# Recognition of a STAS-domain surface by a nanobody

## The target and its site

The target is a STAS domain-containing protein from the bacterium ADurb.Bin236, and the sequence used here may be one domain of it. STAS domains are widespread in bacterial regulatory proteins. The binder is a nanobody of 119 residues, whose three loops, CDR1 to CDR3, supply most of its variable surface. Both chains are numbered sequentially from their first residue.

Target sequence: MRDLKVEAKQADNGIELQLVGELIFSDTKQFMTDIPIRVRDKGPCVILNLDKLKFIDSAGLGSILYVSEALRMQCQSLRIINANNIIKNLLSKIKGVGTFILED

Starting nanobody: QVQLQESGGGLVQSGGSLRLSCAASRNISSFLMMGWYRQAPGNQRELVASIFSGGFTMYVDSVKGRFTISRDIAENTVYLQMNSLNPEDTAVYYCKGFRFRGSDLEAYWGKGTQVTVSS

Predicted complex (target, then binder):
């Protein structure tokens, strides 16, 4: 069983979270609960670094939409970096629904 | 093809309550997100409340504490319970949902239901 691991790094204008493993249905409740709390008051810029994220399913994509809206309500922006090509393509499909910035 | 149908709108006095329903022709657990939007005359359509995969909910500030979004998976229906209504809540309320079909994200809108709150 692979668990999603989230590793935090302080950044000048906020916080960077590296996601390790997979973001799938079994992870989404914890992800949606924990991330807004963990980054609250850590600065205006939140970065999700996906360089070690191997897979994301439909529930995982929904959880990213949820988190992007939760952060907007906390006056924080969400930027997503280093997604592999498959995940980047999926994220580009939901970009117009959410408020996150997707880096190439 | 997915169809969304709203019901439960009507005329209510200030301070009153209404419950809106949005019946879906497809299993609502397959939606990435469903939500209620509203459009007052002369305004743009705006989000009111959302329910996400996994049951997590969100509300705009103007309705927090007064409105509750919920769902009944067995009935394929999303609800909006609206309490403590005021005239500023007057609008056409729309149900919207997003789901993937393959790699394509598709949006579905209902036809809307009128809510009128008199002073």
């Amino acid at each position: 069983m692979r668990d999603l691991k989230v590793e935090a790094k302080q950044a000048d204008n906020g916080i960077e979270l590296q996601l390790v493993g997979e973001l799938i249905f079994s992870d989404t409740k914890q992800f949606m609960t924990d991330i807004p709390i963990r980054v609250r008051d850590k600065g205006p810029c939140v970065i999700l670094n996906l360089d070690k994220l191997k897979f994301i399913d439909s529930a995982g994509l929904g959880s990213i939409l949820y988190v992007s809206e939760a952060l907007r309500m906390q006056c924080q922006s969400l930027r997503i970096i280093n997604a592999n090509n498959i995940i980047k393509n999926l994220l580009s499909k939901i970009k117009g629904v959410g408020t996150f910035i997707l880096e190439d | 093809q997915v169809q969304l149908q709203e019901s439960g709108g009507g005329l209510v006095q200030s301070g009153g309550s209404l419950r809106l329903s949005c019946a879906a022709s497809r299993n609502i657990s397959s939606f990435l997100m469903m939500g209620w939007y509203r459009q007052a005359p002369g305004n743009q359509r705006e989000l009111v409340a959302s329910i996400f995969s996994g049951g997590f909910t969100m509300y705009v500030d103007s309705v927090k504490g007064r409105f509750t979004i919920s769902r009944d998976i067995a009935e394929n229906t999303v609800y909006l319970q609206m309490n403590s209504l005021n005239p500023e809540d007057t609008a056409v309320y729309y149900c919207k949902g997003f789901r993937f079909r393959g790699s394509d994200l598709e949006a579905y809108w209902g036809k809307g239901t009128q809510v009128t709150v008199s002073s």

The site lies mostly on helices. Phe25, Thr28, Lys29 and Met32 line one part of it, Ser58 to Tyr66 another, and Glu69 to Met73 and Lys93 to Val97 the rest. Much of this surface is greasy, but Lys29, Lys93 and Arg40 add positive charge and Glu69 negative charge. All structures and binding effects described here are computed from models, and no experiment has yet tested them.

## CDR2 and CDR3 over the helices

The first round makes two replacements in the starting design, Met58 to Ala in CDR2 and Phe98 to Ala in CDR3. Binding to the target is what is examined for this double variant, and the predicted result is a loss relative to the starting design, which therefore remains the working design. Neither the old nor the new side chains can be placed reliably on the target, so the contacts do not explain the loss. Both replacements remove hydrophobic bulk, but their effects cannot be separated.

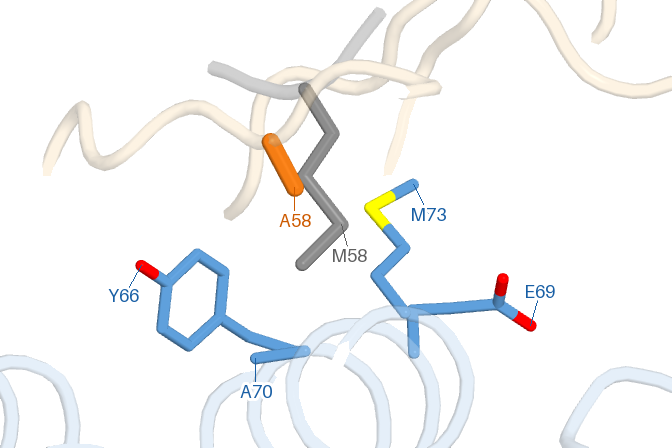
Close-up of Met58 to Ala, with the old side chain in gray, the new one in orange and target residues Tyr66, Glu69, Ala70 and Met73 in blue. In every panel, a dashed line is a polar contact in that particular model; only those that persist from model to model count as bonds in the text.

The second round tests a single CDR2 replacement, Ser53 to Asn. Under this change, the interface with the target is predicted to become stronger, and Asn53 enters the working design. Ser53 had no dependable placement, whereas Asn53 rests against the target's Ala59. The larger side chain probably offers more surface for contact.

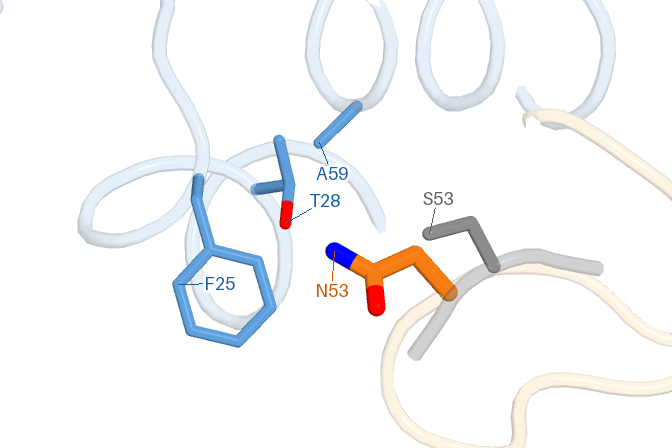
Close-up of Ser53 to Asn, with target residues Phe25, Thr28 and Ala59.

The third round replaces the neighboring Phe52 with His. The variant's predicted affinity sinks far below that of the working design, which keeps Phe52. That phenylalanine lies against the target's Leu65 and Tyr66, while His52 has no trustworthy placement. Histidine is more polar, which may suit this greasy spot poorly.

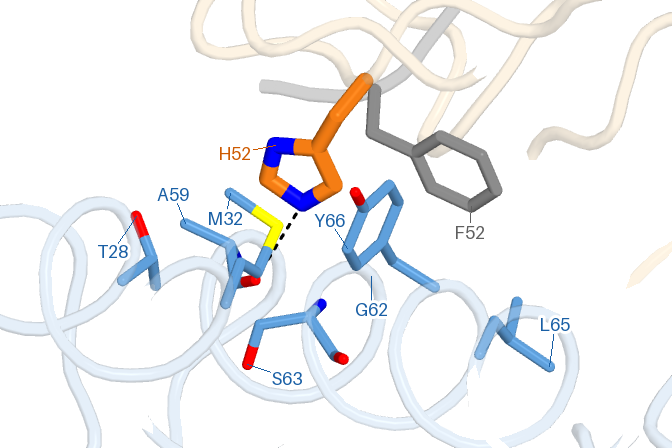
Close-up of Phe52 to His, with target residues Thr28, Met32, Ala59, Gly62, Ser63, Leu65 and Tyr66.

The fourth round pairs Asn53 to Arg with Asp104 to Tyr in CDR3. The double variant is expected to show much weaker binding than the working design, so neither replacement is kept. Asn53 touches the target's Ala59, and Asp104 forms a salt bridge with its Lys93. Neither new residue is placed with confidence. Tyrosine cannot supply the negative charge that Asp104 offers Lys93, which may contribute to the loss, but the share due to Arg53 is unknown.

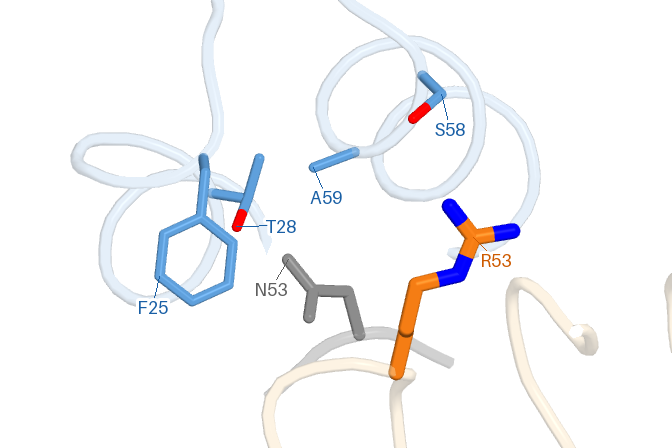
Close-up of Asn53 to Arg, with target residues Phe25, Thr28, Ser58 and Ala59.

## CDR1 and the Leu61 to Tyr66 stretch

The fifth round combines Met33 to Leu in CDR1 with Phe52 to His. If this pair is tested, it is predicted to come out ahead of the working design, and both replacements are carried forward. Met33 made only slight contact with the target's Val97, whereas Leu33 covers Leu65 and Tyr66, the residues Phe52 used to cover. His52 now sits against Thr28, Met32, Ala59 and Gly62 and hydrogen-bonds to the backbone of Ala59. The binder as a whole shifts, and its Tyr37 gains a hydrogen bond to the target's Glu69. Asn53 gives up its contact with Ala59. Since His52 alone fared badly, its partner or the shift probably matters, though Leu33 is not tested alone.

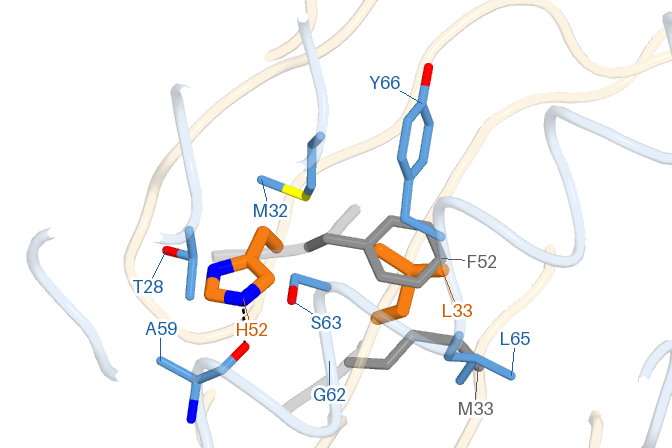
Close-up of Met33 to Leu and Phe52 to His, with target residues Thr28, Met32, Ala59, Gly62, Ser63, Leu65 and Tyr66.

The sixth round replaces the adjacent Leu32 with Gly. Scored for predicted binding, the verdict is a large loss, and Leu32 stays. Leu32 lies against the target's Leu61, Gly62 and Leu65, while Gly32 only grazes Ser58, Ala59 and Gly62. The binder also shifts, and Asn53 loses a hydrogen bond to Ser58. Glycine has no side chain with which to fill the greasy contact, which is the likeliest reason.

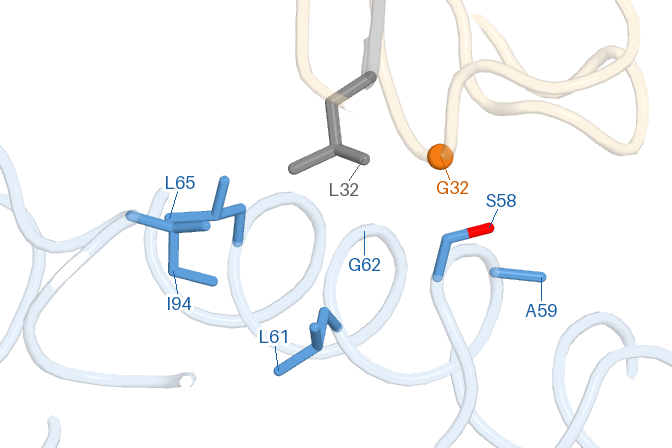
Close-up of Leu32 to Gly, with target residues Ser58, Ala59, Leu61, Gly62, Leu65 and Ile94.

The seventh round joins Met58 to Ile with Phe98 to Tyr. Binding to the target is again what is examined, and the predicted result is a large loss relative to the working design, which stands. Met58 lies on the target's Met32, Thr33 and Tyr66, and Phe98 on its Leu65, Glu69 and Val97. Neither replacement yields a reliable placement. The hydroxyl of Tyr98 may be unwelcome beside Leu65 and Val97, but the pair does not show which change does the harm.

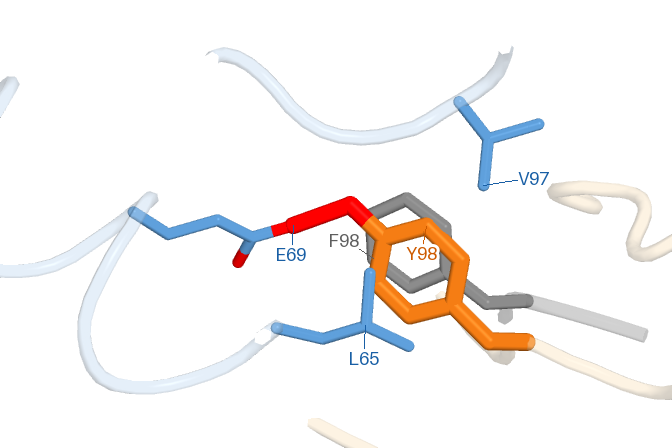
Close-up of Phe98 to Tyr, with target residues Leu65, Glu69 and Val97.

The eighth round makes the replacements Leu32 to Trp and Ser50 to Arg. Under this pair, the interface with the target is predicted to become much weaker, and both original residues are retained. Leu32 keeps its place over Leu61, Gly62 and Leu65, and Ser50 touches Tyr66. The new residues have no settled position. Both are far larger than those they replace, so crowding is a plausible cause, though not one the contacts can confirm.

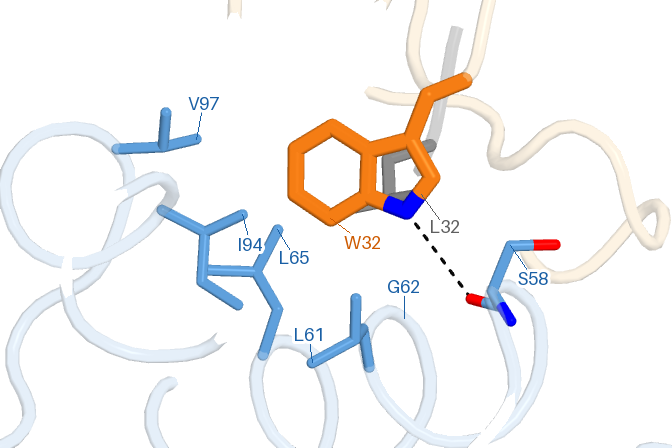
Close-up of Leu32 to Trp, with target residues Ser58, Leu61, Gly62, Leu65, Ile94 and Val97.

The ninth round changes Gly54 to Arg and Phe98 to Thr. The double variant's predicted affinity falls far below that of the working design, which is left unaltered. Gly54 makes only marginal contact with the target's Phe25, whereas Phe98 covers Leu65, Glu69 and Val97. Threonine is smaller and more polar than phenylalanine and probably covers that patch less well, but Arg54 may also contribute.

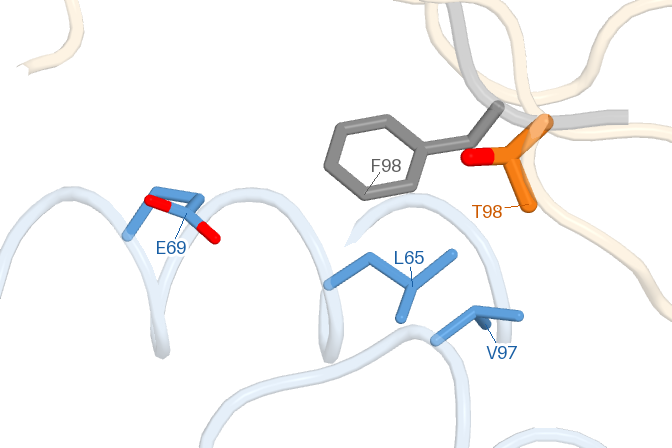
Close-up of Phe98 to Thr, with target residues Leu65, Glu69 and Val97.

The tenth round alters both CDR1 contact residues, Leu32 to Ile and Leu33 to Tyr. This variant is presumed to bind much more weakly than the working design, so both leucines remain. They cover neighboring parts of the target, Leu32 over Leu61, Gly62 and Leu65, and Leu33 over Leu65 and Tyr66. Neither new side chain is placed with confidence. Tyr33 is bulkier and more polar than leucine, which may matter more than the modest change at position 32, but the two are not separated.

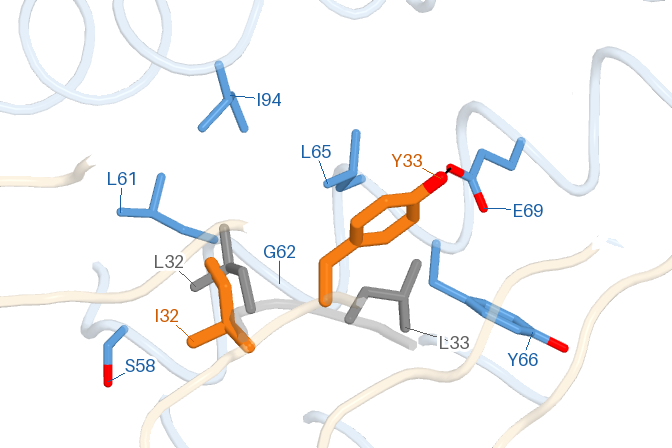
Close-up of Leu32 to Ile and Leu33 to Tyr, with target residues Ser58, Leu61, Gly62, Leu65, Tyr66, Glu69 and Ile94.

## The lysine-bearing edges: Lys29 and Lys93

The eleventh round replaces Phe56 with Ala in CDR2 and Ser103 with Phe in CDR3. If tested, the pair is predicted to come out far behind the working design, and it is set aside. Phe56 lies across the target's Phe25, Lys29 and Met32, while Ser103 is only loosely near Lys93. Neither replacement has a dependable placement. Alanine offers little surface to cover the Phe25 patch, a likely but unproven part of the loss.

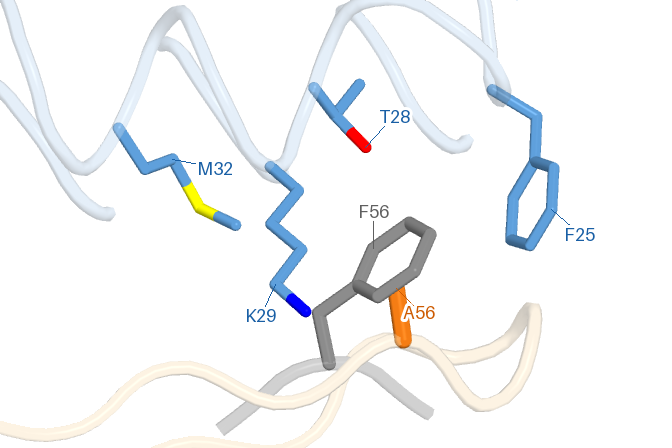
Close-up of Phe56 to Ala, with target residues Phe25, Thr28, Lys29 and Met32.

The twelfth round pairs Phe56 to Asp with Phe100 to Arg. Scored for predicted binding, the verdict is a loss, and neither replacement is adopted. Asp56 gains a salt bridge with the target's Lys29 and still touches Met32, but it no longer reaches Phe25. Phe100 lay against Lys93, whereas Arg100 only brushes Ser58 and Leu90. Repulsion between Arg100 and the positively charged Lys93 may explain that move, and the new salt bridge does not make up for the combined changes.

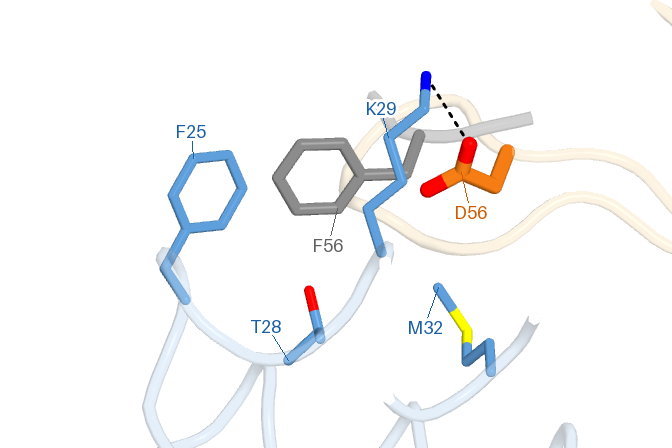
Close-up of Phe56 to Asp, with target residues Phe25, Thr28, Lys29 and Met32.

The thirteenth round revisits the same positions with Phe56 to Val and Phe100 to Tyr. Binding to the target is what is examined, and the predicted result is a gain over the working design, which now takes up both replacements. Val56 keeps all three contacts of Phe56, with Phe25, Lys29 and Met32. Tyr100 stays on Lys93 and adds Ile94. Nearby, His52 exchanges its hydrogen bond to the backbone of Ala59 for one to Thr28. Valine is smaller yet still hydrophobic, which probably suits this edge, but the gain belongs to the pair.

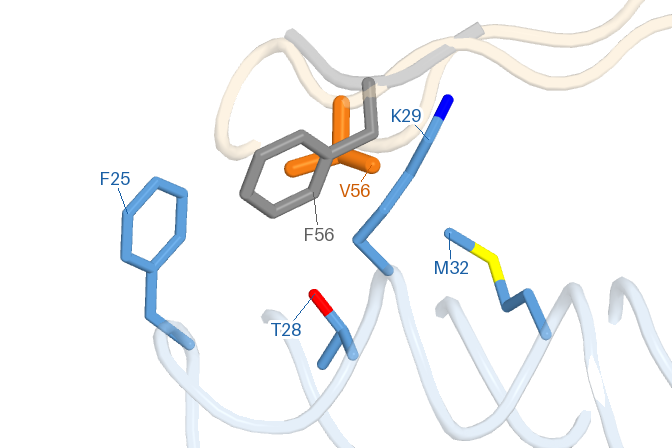
Close-up of Phe56 to Val, with target residues Phe25, Thr28, Lys29 and Met32.

The fourteenth round introduces Leu33 to Gln and Tyr100 to Asn. Under these replacements, the interface is predicted to become much weaker, and the working design keeps Leu33 and Tyr100. Leu33 covers the target's Leu65 and Tyr66, and Tyr100 covers Lys93 and Ile94. The new residues cannot be placed reliably. Both sites lose hydrophobic surface to a polar amide, a reasonable explanation that does not divide the blame.

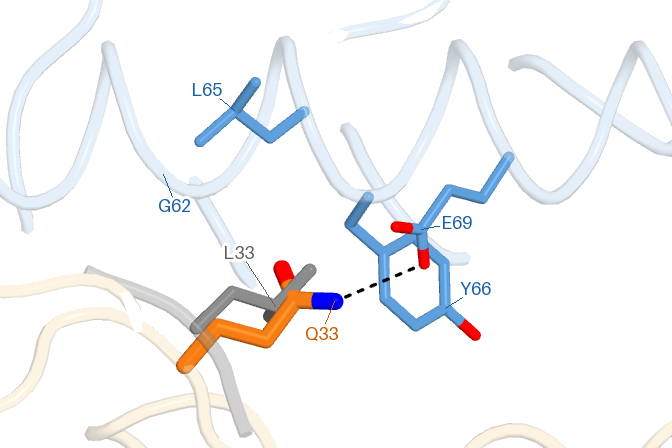
Close-up of Leu33 to Gln, with target residues Gly62, Leu65, Tyr66 and Glu69.

## The loops around Thr28, Leu65 and Tyr66

The fifteenth round replaces His52 with Asn. The variant's predicted affinity drops far below that of the working design, so His52 is kept. The histidine touches the target's Phe25, Thr28 and Met32 and hydrogen-bonds to Thr28, whereas Asn52 has no confident placement. Asparagine can also form hydrogen bonds, so the lost aromatic ring is probably important.

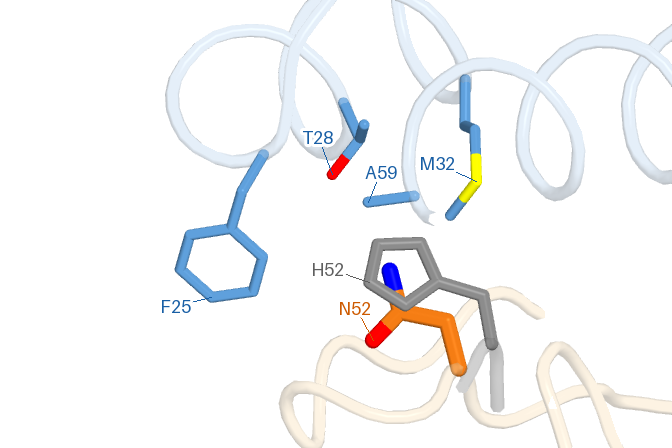
Close-up of His52 to Asn, with target residues Phe25, Thr28, Met32 and Ala59.

The sixteenth round makes the replacement Leu32 to Met. The variant is expected to bind more weakly than the working design, and Leu32 remains. Met32 of the binder still covers the target's Leu61 and Leu65 but loses Gly62. The side chains are similarly hydrophobic, so the difference probably lies in shape and fit.

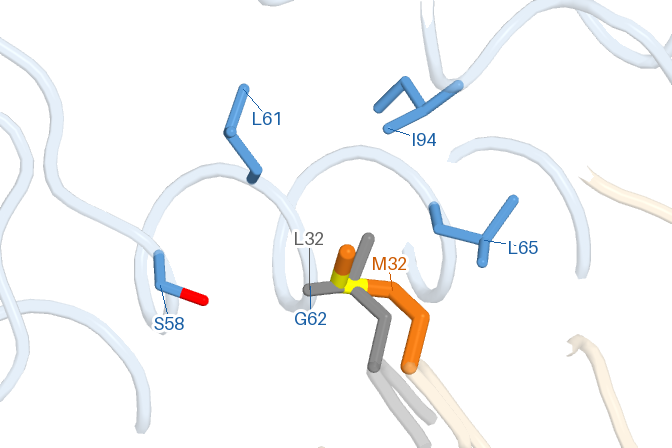
Close-up of Leu32 to Met, with target residues Ser58, Leu61, Gly62, Leu65 and Ile94.

The seventeenth round combines His52 to Tyr with Phe98 to Leu. If tested, this pair is predicted to finish far behind the working design, which is unchanged. His52 contacts Phe25, Thr28 and Met32, and Phe98 contacts Leu65, Glu69 and Val97. Neither new residue settles into a dependable position. Tyr52 is larger than histidine and Leu98 lacks an aromatic ring, but the pair cannot show which difference counts.

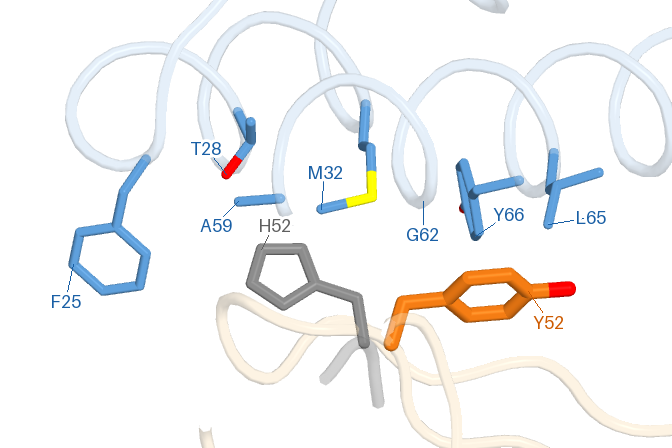
Close-up of His52 to Tyr, with target residues Phe25, Thr28, Met32, Ala59, Gly62, Leu65 and Tyr66.

The eighteenth round enlarges two residues, Met58 to Tyr and Leu105 to Phe. Scored for predicted binding, the verdict is a large loss, and both replacements are dropped. Met58 lies on the target's Lys29, Met32, Thr33 and Tyr66. Leu105 lies on Leu65, Ile94 and Val97, and its backbone hydrogen-bonds with that of Lys93. The new residues have no reliable placement. Added bulk at either site may disturb the fit.

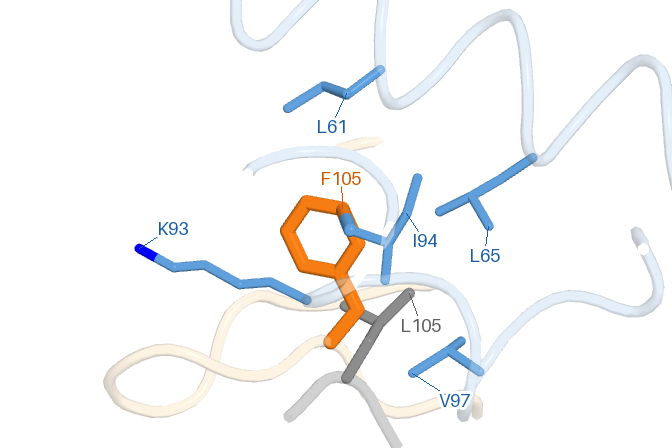
Close-up of Leu105 to Phe, with target residues Leu61, Leu65, Lys93, Ile94 and Val97.

The nineteenth round tests Met58 to Ala on its own. Binding to the target is what is examined, and the predicted result is a gain over the working design, so Ala58 is adopted. Ala58 keeps contact with Met32 and Tyr66 but gives up Lys29 and Thr33, while the binder's Leu47 gains Glu69 and Ala70. A smaller residue at position 58 may leave room for that gain. The same replacement accompanied a loss in the first round, but there it was coupled to Phe98 to Ala in a different background.

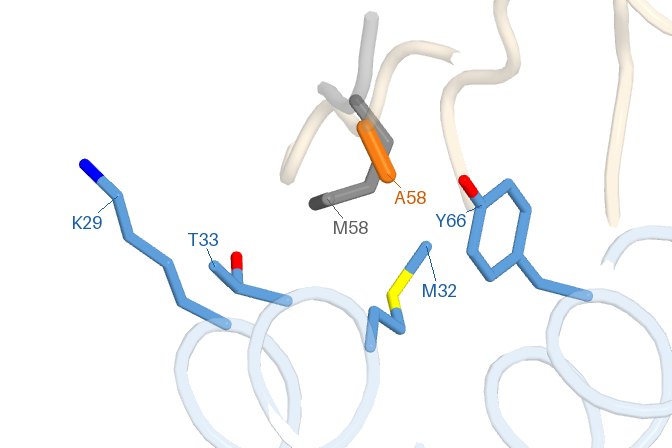
Close-up of Met58 to Ala, with target residues Lys29, Met32, Thr33 and Tyr66.

## The resulting complex

The working design after this round is the overall best. It is predicted to bind far better than the starting nanobody, and its modeled interface is confident. It carries Leu33, His52, Asn53, Val56, Ala58 and Tyr100.

Final nanobody: QVQLQESGGGLVQSGGSLRLSCAASRNISSFLLMGWYRQAPGNQRELVASIHNGGVTAYVDSVKGRFTISRDIAENTVYLQMNSLNPEDTAVYYCKGFRYRGSDLEAYWGKGTQVTVSS

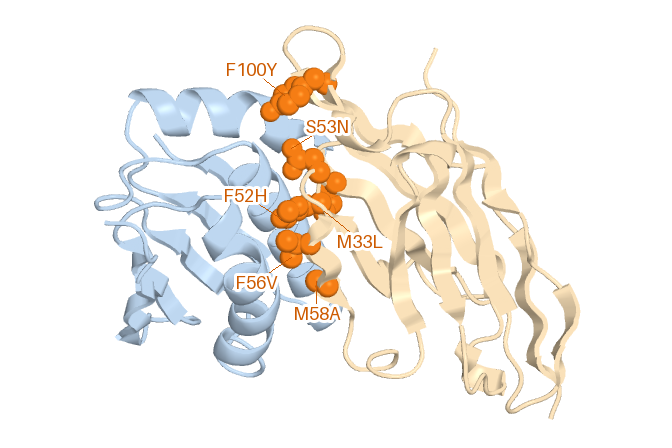
The whole final complex, with the target in pale blue, the binder in pale orange and the side chains that differ from the start as orange spheres.

## What this target wants from a binder

The predictions favor a compact hydrophobic core with a few well-placed polar groups. In CDR1, leucine at position 32 covers Ser58, Leu61 and Gly62. Glycine and methionine both fare worse there alone, and tryptophan and isoleucine fail in pairs. Leucine at position 33 covers Leu65 and Tyr66. It arrived together with His52, and tyrosine and glutamine at this position appear only in losing pairs.

In CDR2, histidine at position 52 suits the Phe25, Thr28 and Ala59 region once Leu33 is present, and asparagine is a poor substitute. Asparagine at position 53 is favored on its own evidence and hydrogen-bonds to Ser58 in the final model. Position 56 seems to want a modest hydrophobic residue such as valine against Phe25 and Lys29, and position 58 a small one such as alanine beside Met32 and Tyr66.

In CDR3, phenylalanine at position 98 covers Leu65, Glu69 and Val97. Alanine, tyrosine, threonine and leucine all accompany losses there, though always with a second change. Tyrosine at position 100 fits beside Ile94, while arginine and asparagine there belong to losing pairs. Leu105 is best left alone on present evidence. Framework residues also take part: Leu47 lies on Tyr66, Glu69, Ala70 and Met73, and Tyr37 hydrogen-bonds to Glu69. The salt bridges from Lys96 to Glu69 and from Asp61 to Arg40 match opposite charges, but no replacement tests them.

What the predictions advise against is removing hydrophobic surface over Leu61 to Tyr66, placing positive charge near Lys93, and adding bulk where the fit is already close. The last two rest on paired replacements and are the more tentative.